# Nanobody substitutions against the ribosome-associated translation inhibitor RaiA

Target, bacterial RaiA: MECTVTGRHMEISGELRRLVDRRLLPLERLLGDALVSADMVMATKHHRCVSELVVHARGDHRLHGLAEGSNWQAAVGAAVEKVMHQAQTLKGKWHGRRRDAAPSPRLAGTDDADTSADQGPGRE

Starting nanobody: QVQLQESGGGLVQAGGSLRLSCAVSGSSFSNLLMGWYRQAPGKQREFVASITVLDRPTYRDSVKGRFTISRDNAKNTVYLQMNSLKPEDTAVYYCNAQNGSISPNVPEAQYWGQGTQVTVSS

Modelled complex:
């Protein structure tokens, strides 16, 4: 997964980069191969930490989280959490559309990989 | 809620330039990820460019260096300056808006304009 972290009028320390990488791990697990890239922009504004995350998922889906906090753990965490919710919804649409009503065994989570990302909930 | 109106499309010779505009009305322009997508006849809609709330642009590789996305928060408007146009750029161009602060339960996380036709002739 390609991950870019950019500071706006600030430097991105190694410690801050490691914080971002760590907070992105659950999202990477959630989306797996559907996660194409992540792009985080960070800025300070009136003593607040601002984090903006854009994730590009397969099928040209883009997920967006914007958050502020009193420290970087809070701002990064909240931005990632917003994207996590969007990613969960996206995955639900991929699986829900294929499942119909029957509890039958088009096993939820079966990777119809040959059909999944391109037939996702993005409507095209 | 959020409404998007594209303008600036038209017919242009290869090598020429056009500037697309997308006027945004409704709530919170300053919280929107803005972008442009395009769709040629018989093809899937594809990403062209986006610009984040913190002014970071991203481009499709095939337009990088030729197209420039920008936003004017005072006018609630996003622009796509398209230079060195090629016939392959012929498509309907759509403005797109996403709000990352919207609750996961709200299905209106994305908004689309009606599109503006760009035609590049040889």
């Amino acid at each position: 997964m390609e991950c870019t972290v950019t500071g706006r009028h600030m430097e991105i320390s190694g410690e801050l980069r490691r914080l971002v990488d760590r907070r992105l791990l659950p999202l990477e697990r959630l989306l797996g191969d559907a996660l194409v890239s992540a792009d985080m922009v960070m800025a300070t504004k009136h003593h607040r930490c601002v984090s903006e995350l854009v994730v590009h998922a397969r099928g040209d889906h883009r997920l967006h989280g914007l958050a502020e906090g009193s420290n970087w753990q809070a701002a990064v965490g909240a931005a990632v959490e917003k994207v996590m919710h969007q990613a969960q919804t996206l995955k639900g649409k991929w699986h829900g559309r294929r499942r119909d009503a029957a509890p039958s065994p088009r096993l939820a989570g079966t990777d119809d990989a040959d059909t999944s990302a391109d037939q996702g909930p993005g409507r095209e | 809620q959020v409404q998007l109106q594209e303008s600036g499309g038209g017919l242009v010779q290869a090598g020429g330039s056009l500037r697309l505009s997308c006027a945004v009305s409704g709530s919170s322009f300053s919280n929107l990820l803005m972008g442009w997508y395009r769709q040629a006849p018989g093809k899937q809609r594809e990403f062209v460019a986006s610009i984040t709330v913190l002014d970071r642009p991203t481009y499709r590789d095939s337009v990088k260096g030729r197209f420039t996305i920008s936003r004017d928060n005072a006018k609630n408007t996003v622009y796509l300056q398209m230079n060195s146009l090629k016939p392959e750029d012929t498509a309907v161009y759509y403005c797109n808006a996403q709000n990352g602060s919207i609750s996961p339960n709200v299905p209106e996380a994305q908004y689309w304009g009606q599109g503006t036709q760009v035609t590049v002739s040889s």

The site covers a set of RaiA strands and a neighbouring helical surface. The strands present hydrophobic side chains (Val41, Val50, Val54, Leu66) among polar and charged ones (Arg8, Asp39, Glu52, Arg62, His64), and the helical part includes Lys82 and His85. The nanobody's CDR2 lies around target Glu52 and Val41, CDR1 meets Val54 and His64, and CDR3 reaches from Arg62 to His85. Both chains are numbered sequentially, with no antibody numbering scheme.

Nothing here is measured in a lab: every structure and every outcome is computed. Each candidate is built on the best design so far, called the reference, and compared with it.

## 1. Leu54→Phe + Gly100→Asp

This pair is predicted to underperform the reference, which is still the starting nanobody. In CDR2, Leu54 rests on target Val41, Val50 and Glu52, and its backbone hydrogen-bonds to Arg8 and Glu52. Phenylalanine touches more of the surface but loses the bond to Glu52.

In CDR3, Asp100 gains a salt bridge with target Lys82 but gives up glycine's backbone bond to His64. The pose shifts, and binder Pro104 leaves target His85. The new contacts may not repay the lost backbone bonds, though either substitution could be responsible.

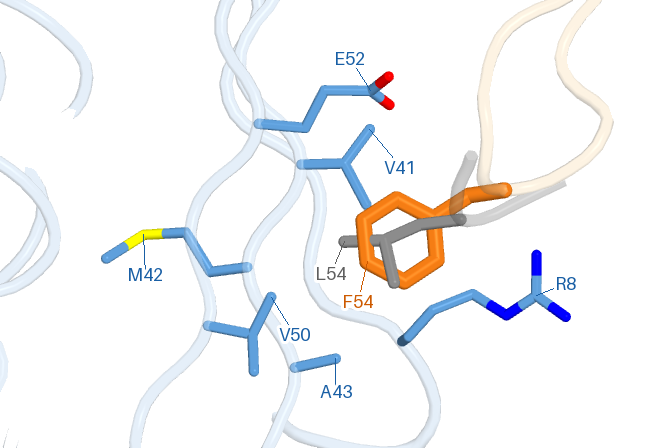
Leu54→Phe beside target Arg8, Val41, Val50 and Glu52, with the old side chain in gray, the new one in orange and target residues in blue. These views use one predicted model apiece and draw its polar contacts as dashes; some don't hold up in repeat predictions, and the text doesn't count them.

## 2. Asp55→Gly + Thr58→Asn

The prediction for this pair is reduced affinity. Both CDR2 residues are peripheral: position 55 only grazes target Arg8 before and after, and position 58 keeps a faint contact with target Asp39 while losing one with Arg62. Such small changes do not explain the result. The pose moves and binder Pro104 again leaves target His85, so the cost may be indirect, perhaps from glycine loosening the loop.

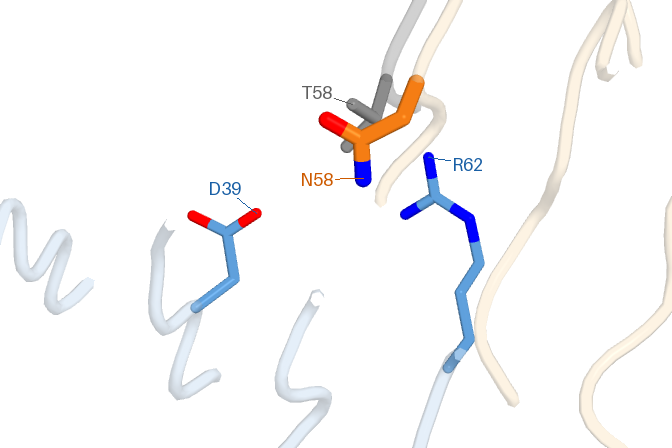
Thr58→Asn with target Asp39 and Arg62.

## 3. Leu32→Phe + Leu33→Ile

These CDR1 substitutions are expected to weaken binding greatly. In the reference, Leu32 hardly reaches target His64, whereas Leu33 sits against both Val54 and His64. The candidate cannot be placed on the target with confidence, so there are no new contacts to read. Disturbed packing at position 33 is a reasonable suspect, but this pair alone cannot establish it.

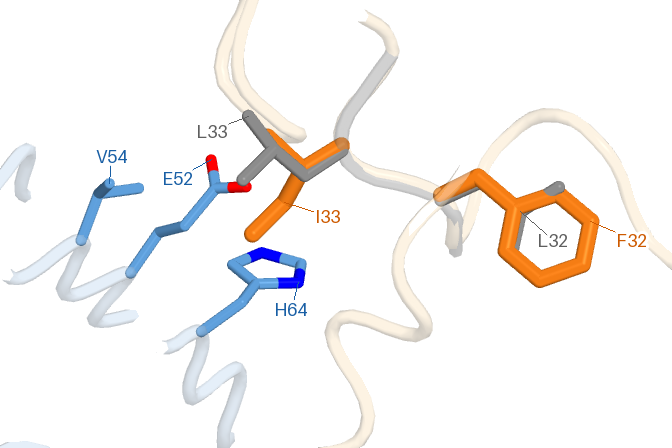
Leu32→Phe + Leu33→Ile laid onto the reference pose, near target Glu52, Val54 and His64.

## 4. Ser101→Tyr + Pro104→Gln

In the prediction, this candidate falls far behind the reference. Tyr101 lies against target Leu66 and Glu68, extending well beyond serine's light touch on Leu66 and Lys82. Gln104 finds no lasting contact, whereas proline rests on target His85.

As the pose shifts, binder Leu33 leaves target Val54, and the hydrogen bonds from Leu54 to target Arg8 and from Gln98 to target Arg62 disappear. A bulky ring, the loss of proline's rigidity, or both may reshape CDR3 enough to unsettle the other loops.

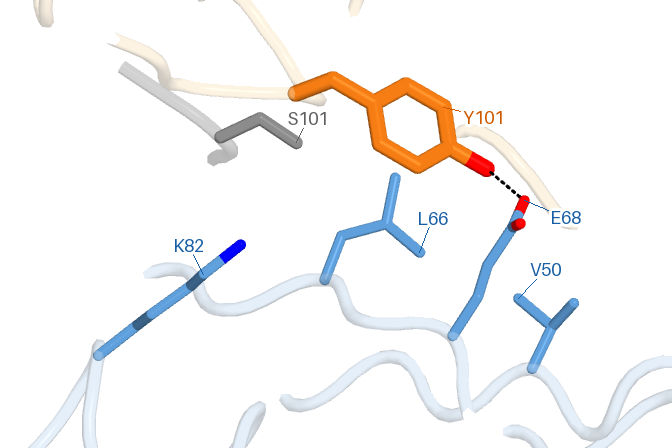
Ser101→Tyr with target Val50, Leu66, Glu68 and Lys82.

## 5. Leu33→Asn + Thr52→Asn

The computed effect is a large loss of affinity, and no reliable pose emerges. In the reference, Leu33 covers target Val54 and His64, while binder Thr52 in CDR2 donates a hydrogen bond to target Glu52. Asparagine is a poor hydrophobic replacement for leucine, and its amide would place a donor differently from threonine's hydroxyl. Either mismatch could account for the result.

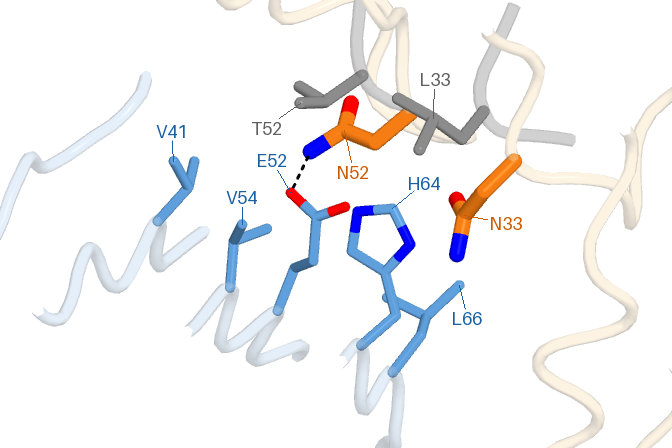
Leu33→Asn + Thr52→Asn with target Val41, Glu52, Val54, His64 and Leu66.

## 6. Leu33→Ile

On its own, this substitution is predicted to weaken binding severely. Again the model finds no dependable placement, so Ile33 is enough to reproduce the loss in candidate 3. Isoleucine matches leucine in size and is similarly hydrophobic, but it branches closer to the backbone. The fit against target Val54 and His64 therefore seems to depend on leucine's particular shape.

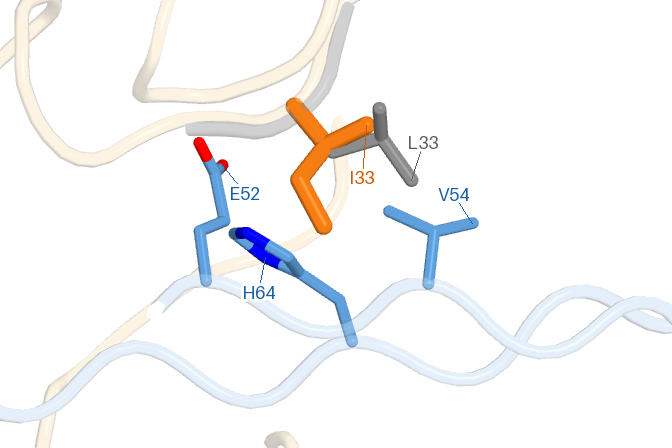
Leu33→Ile laid onto the reference pose, beside target Glu52, Val54 and His64.

## 7. Arg56→Ala

This candidate is predicted to roughly match the reference, which stays in place. Arg56 in CDR2 forms a salt bridge with target Asp39, hydrogen-bonds to Thr6 and lies against Val41. Alanine retains only a slight touch on Val41, and the pose adjusts. These interactions apparently add little overall, perhaps because charged groups at the edge of an interface are nearly as well satisfied by water.

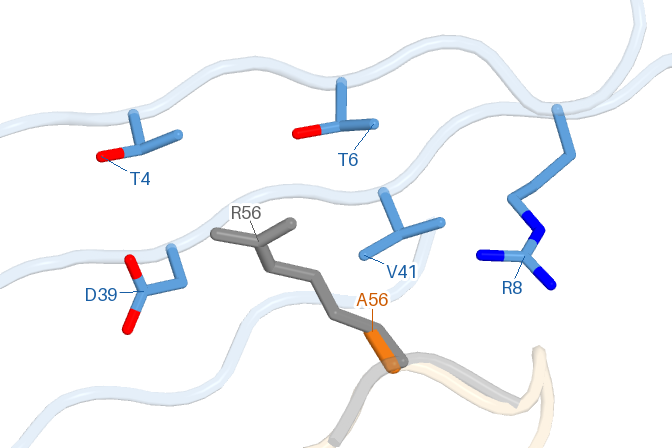
Arg56→Ala with target Thr6, Asp39 and Val41.

## 8. Thr52→Ser

This substitution is modelled as affinity-enhancing. Serine keeps the hydrogen bond to target Glu52 but lacks threonine's methyl group and no longer packs against that residue. The pose shifts, suggesting that the smaller side chain lets CDR2 settle more comfortably while its hydroxyl still serves the carboxylate. Ser52 is carried forward into the new reference.

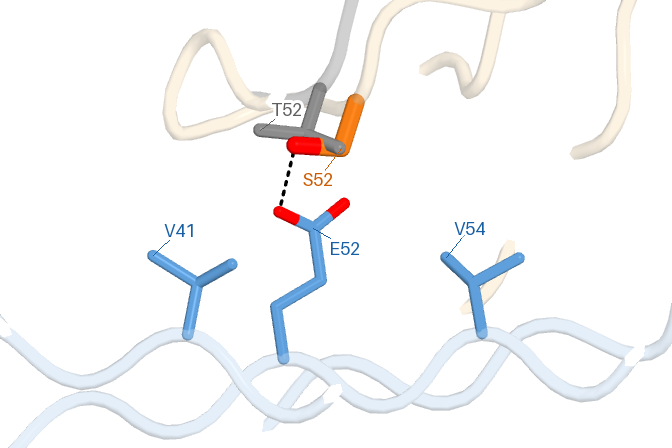
Thr52→Ser with target Val41, Glu52 and Val54.

## 9. Asp55→Tyr + Gln98→Leu

Together, these substitutions are expected to strengthen binding. Asp55 in the current reference has a backbone hydrogen bond to target Arg8, and Tyr55 packs on that arginine instead. In CDR3, Leu98 gives up glutamine's bond to the target Arg62 backbone, keeps its own backbone bond to His64, and nestles against Arg62, Leu63 and His64.

In the shifted pose, framework Tyr37 gains a bond to the target Asp60 backbone, while binder Leu54 loses its bond to target Arg8. Aromatic rings suit arginine's flat end and leucine suits the nonpolar parts of these strand residues, so added packing plausibly outweighs the lost bonds. The two contributions cannot be separated, and both substitutions join the reference.

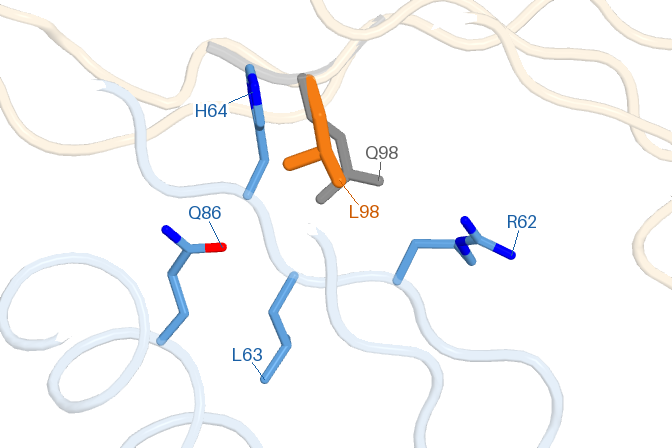
Gln98→Leu with the earlier binder laid onto the new pose, beside target Arg62, Leu63, His64 and Gln86.

## 10. Gly100→Asn + Ser101→Ala

The pair is predicted to underperform the reference by a wide margin. Gly100 now uses its backbone to hydrogen-bond to target His64 and to the Leu66 backbone. Asn100 packs on both and reaches the Leu66 backbone through its side chain, but the original bonds are gone. Ala101 loses serine's backbone bond to target Lys82, and binder Leu98 loses its bond to target His64 as the pose moves.

A side chain at position 100 may obstruct close backbone pairing, which would also fit candidate 1. Neither candidate tests that position alone.

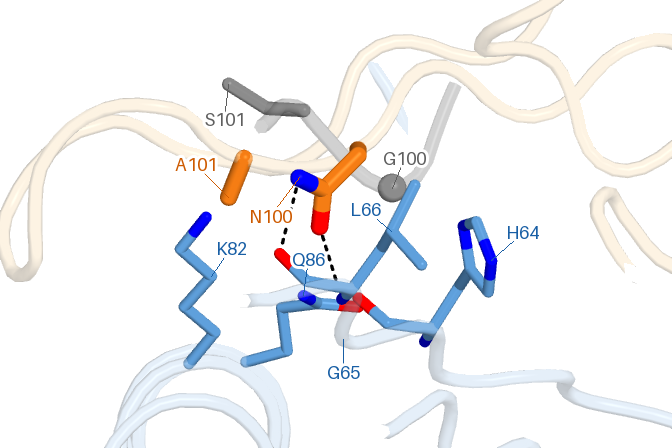
Gly100→Asn + Ser101→Ala with target His64, Gly65, Leu66 and Lys82.

## 11. Leu54→Val

The computed result is sharply reduced affinity. Leu54 spans target Val41, Ala43 and Glu52, with a backbone bond to Glu52. The shorter valine contacts only Arg8 and Val41. In the altered pose, binder Tyr55 leaves target Arg8 and binder Tyr37 loses its bond to target Asp60, and new contacts near target Leu66 and Glu68 do not compensate.

Valine here and phenylalanine in candidate 1 both lose the Glu52 bond. Leucine's length and shape probably hold CDR2 at the proper depth.

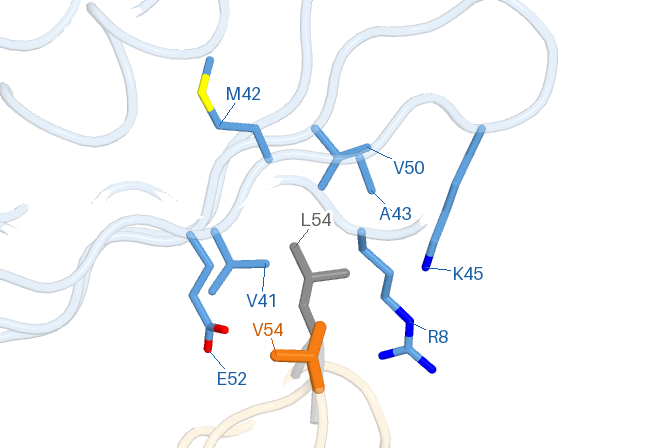
Leu54→Val with target Arg8, Val41, Ala43, Val50 and Glu52.

## 12. Thr58→Lys

This substitution is expected to leave binding about as it is. Threonine only brushes target Asp39 and Arg62, whereas lysine lies against Asp39 and forms a salt bridge with it. Binder Pro104 also picks up target Lys82 in the shifted pose. As in candidate 7, charge pairing with Asp39 seems to count for little, and the reference keeps Thr58.

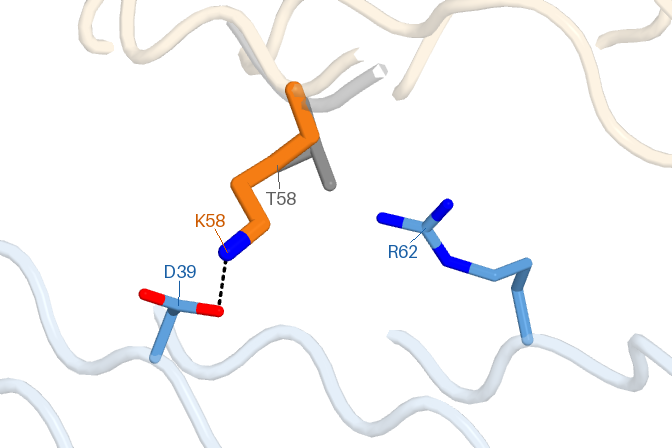
Thr58→Lys with target Asp39 and Arg62.

## 13. Val53→His + Asn99→Asp

This candidate is predicted to outperform the reference. In CDR2, His53 keeps valine's backbone bond to target Glu52 and its contact with Leu66, and trades packing on Glu52 for a hydrogen bond to Lys45. Position 99 in CDR3 scarcely meets target His64 with either side chain.

As the pose shifts, binder Asn31 and Ser101 close onto target Leu66 and binder Leu54 regains its bond to target Arg8, while binder Ser50 loses one to target Arg62. Histidine, which can both pack and hydrogen-bond, offers the more visible explanation, but Asp99 could act through loop shape or charge. Both are carried forward.

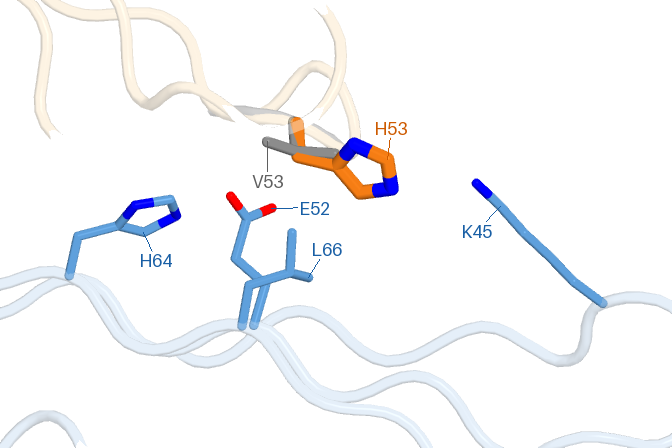
Val53→His with target Lys45, Glu52, His64 and Leu66.

## 14. Ser52→Ala

Modelling marks this substitution as affinity-reducing. Without the hydroxyl, the hydrogen bond to target Glu52 disappears, and alanine makes only faint contact with Glu52 and Val54. Binder Leu33, Tyr37 and Leu54 also lose contacts with target Val54, Asp60 and Ala43, respectively. Read with candidate 8, this suggests that small size is not sufficient and the hydroxyl matters too. Ser52 stays.

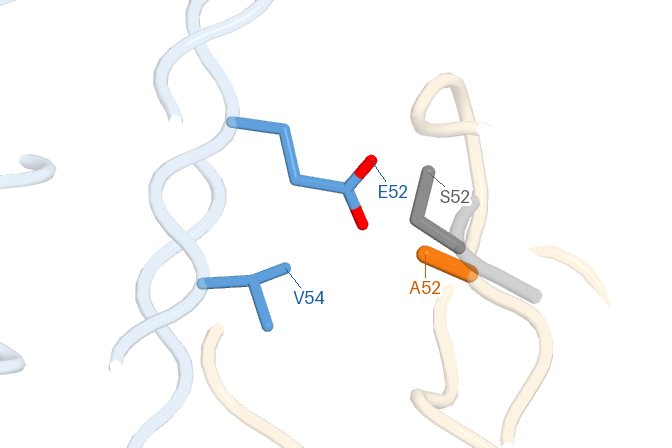
Ser52→Ala with target Glu52 and Val54.

## 15. Ser101→Ile

This substitution is predicted to weaken binding. Isoleucine, like serine, rests on target Leu66 and makes a backbone bond to Lys82, so the local contacts do not explain the difference. The losses lie elsewhere in the shifted pose: binder Pro104 gives up packing on target Glu81 and its backbone bond to His85, and binder Leu54 loses its bond to target Arg8. The branched side chain may displace CDR3 from the helix, and the reference is retained.

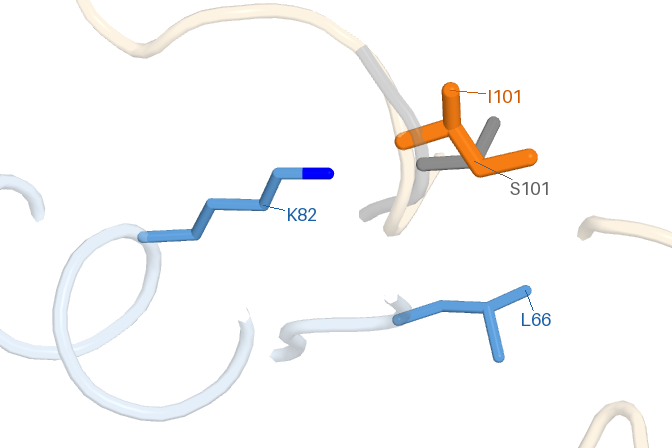
Ser101→Ile with the earlier binder laid onto the new pose, beside target Leu66 and Lys82.

## The final design

The best design overall is candidate 13, which carries Thr52→Ser + Val53→His + Asp55→Tyr + Gln98→Leu + Asn99→Asp. It is predicted to bind far better than the starting nanobody, and its interface is modelled with confidence.

Final nanobody: QVQLQESGGGLVQAGGSLRLSCAVSGSSFSNLLMGWYRQAPGKQREFVASISHLYRPTYRDSVKGRFTISRDNAKNTVYLQMNSLKPEDTAVYYCNALDGSISPNVPEAQYWGQGTQVTVSS

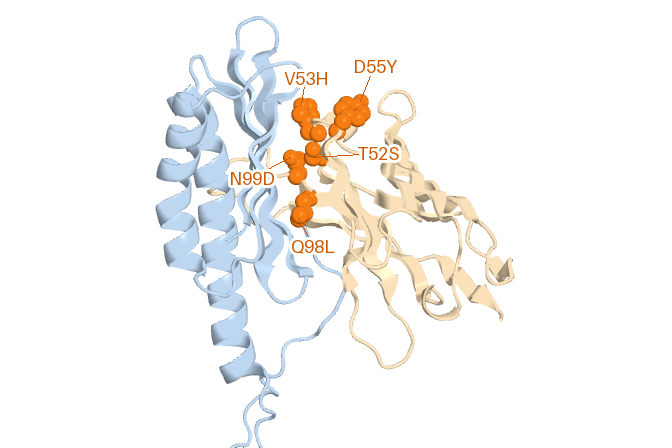
The whole final complex, with the target in pale blue, the nanobody in pale orange and side chains that differ from the start as orange spheres.

## What RaiA wants from a binder

The predictions favor two closely fitted leucines: binder Leu33 against target Val54 and His64, and binder Leu54 across target Val41, Ala43 and Glu52. Beside them, binder position 52 does best with a small hydroxyl side chain, serine, bonding to target Glu52.

In CDR3, the favored arrangement keeps Gly100 close to target His64 and Leu66, with a small Ser101 and with Pro104 on the helix. The evidence for Gly100 and Pro104 comes only from paired substitutions. The predictions also favor two added pairs, with no individual credit. One is binder Tyr55 on target Arg8 together with Leu98 along target Arg62 to His64. The other is binder His53 reaching target Lys45 together with Asp99.

They argue against even conservative swaps such as Leu33→Ile or Leu54→Val, against removing the hydroxyl at position 52, and against bulk at position 101. Salt bridges to target Asp39 make little predicted difference, so they offer no reason to sacrifice close packing or backbone hydrogen bonds.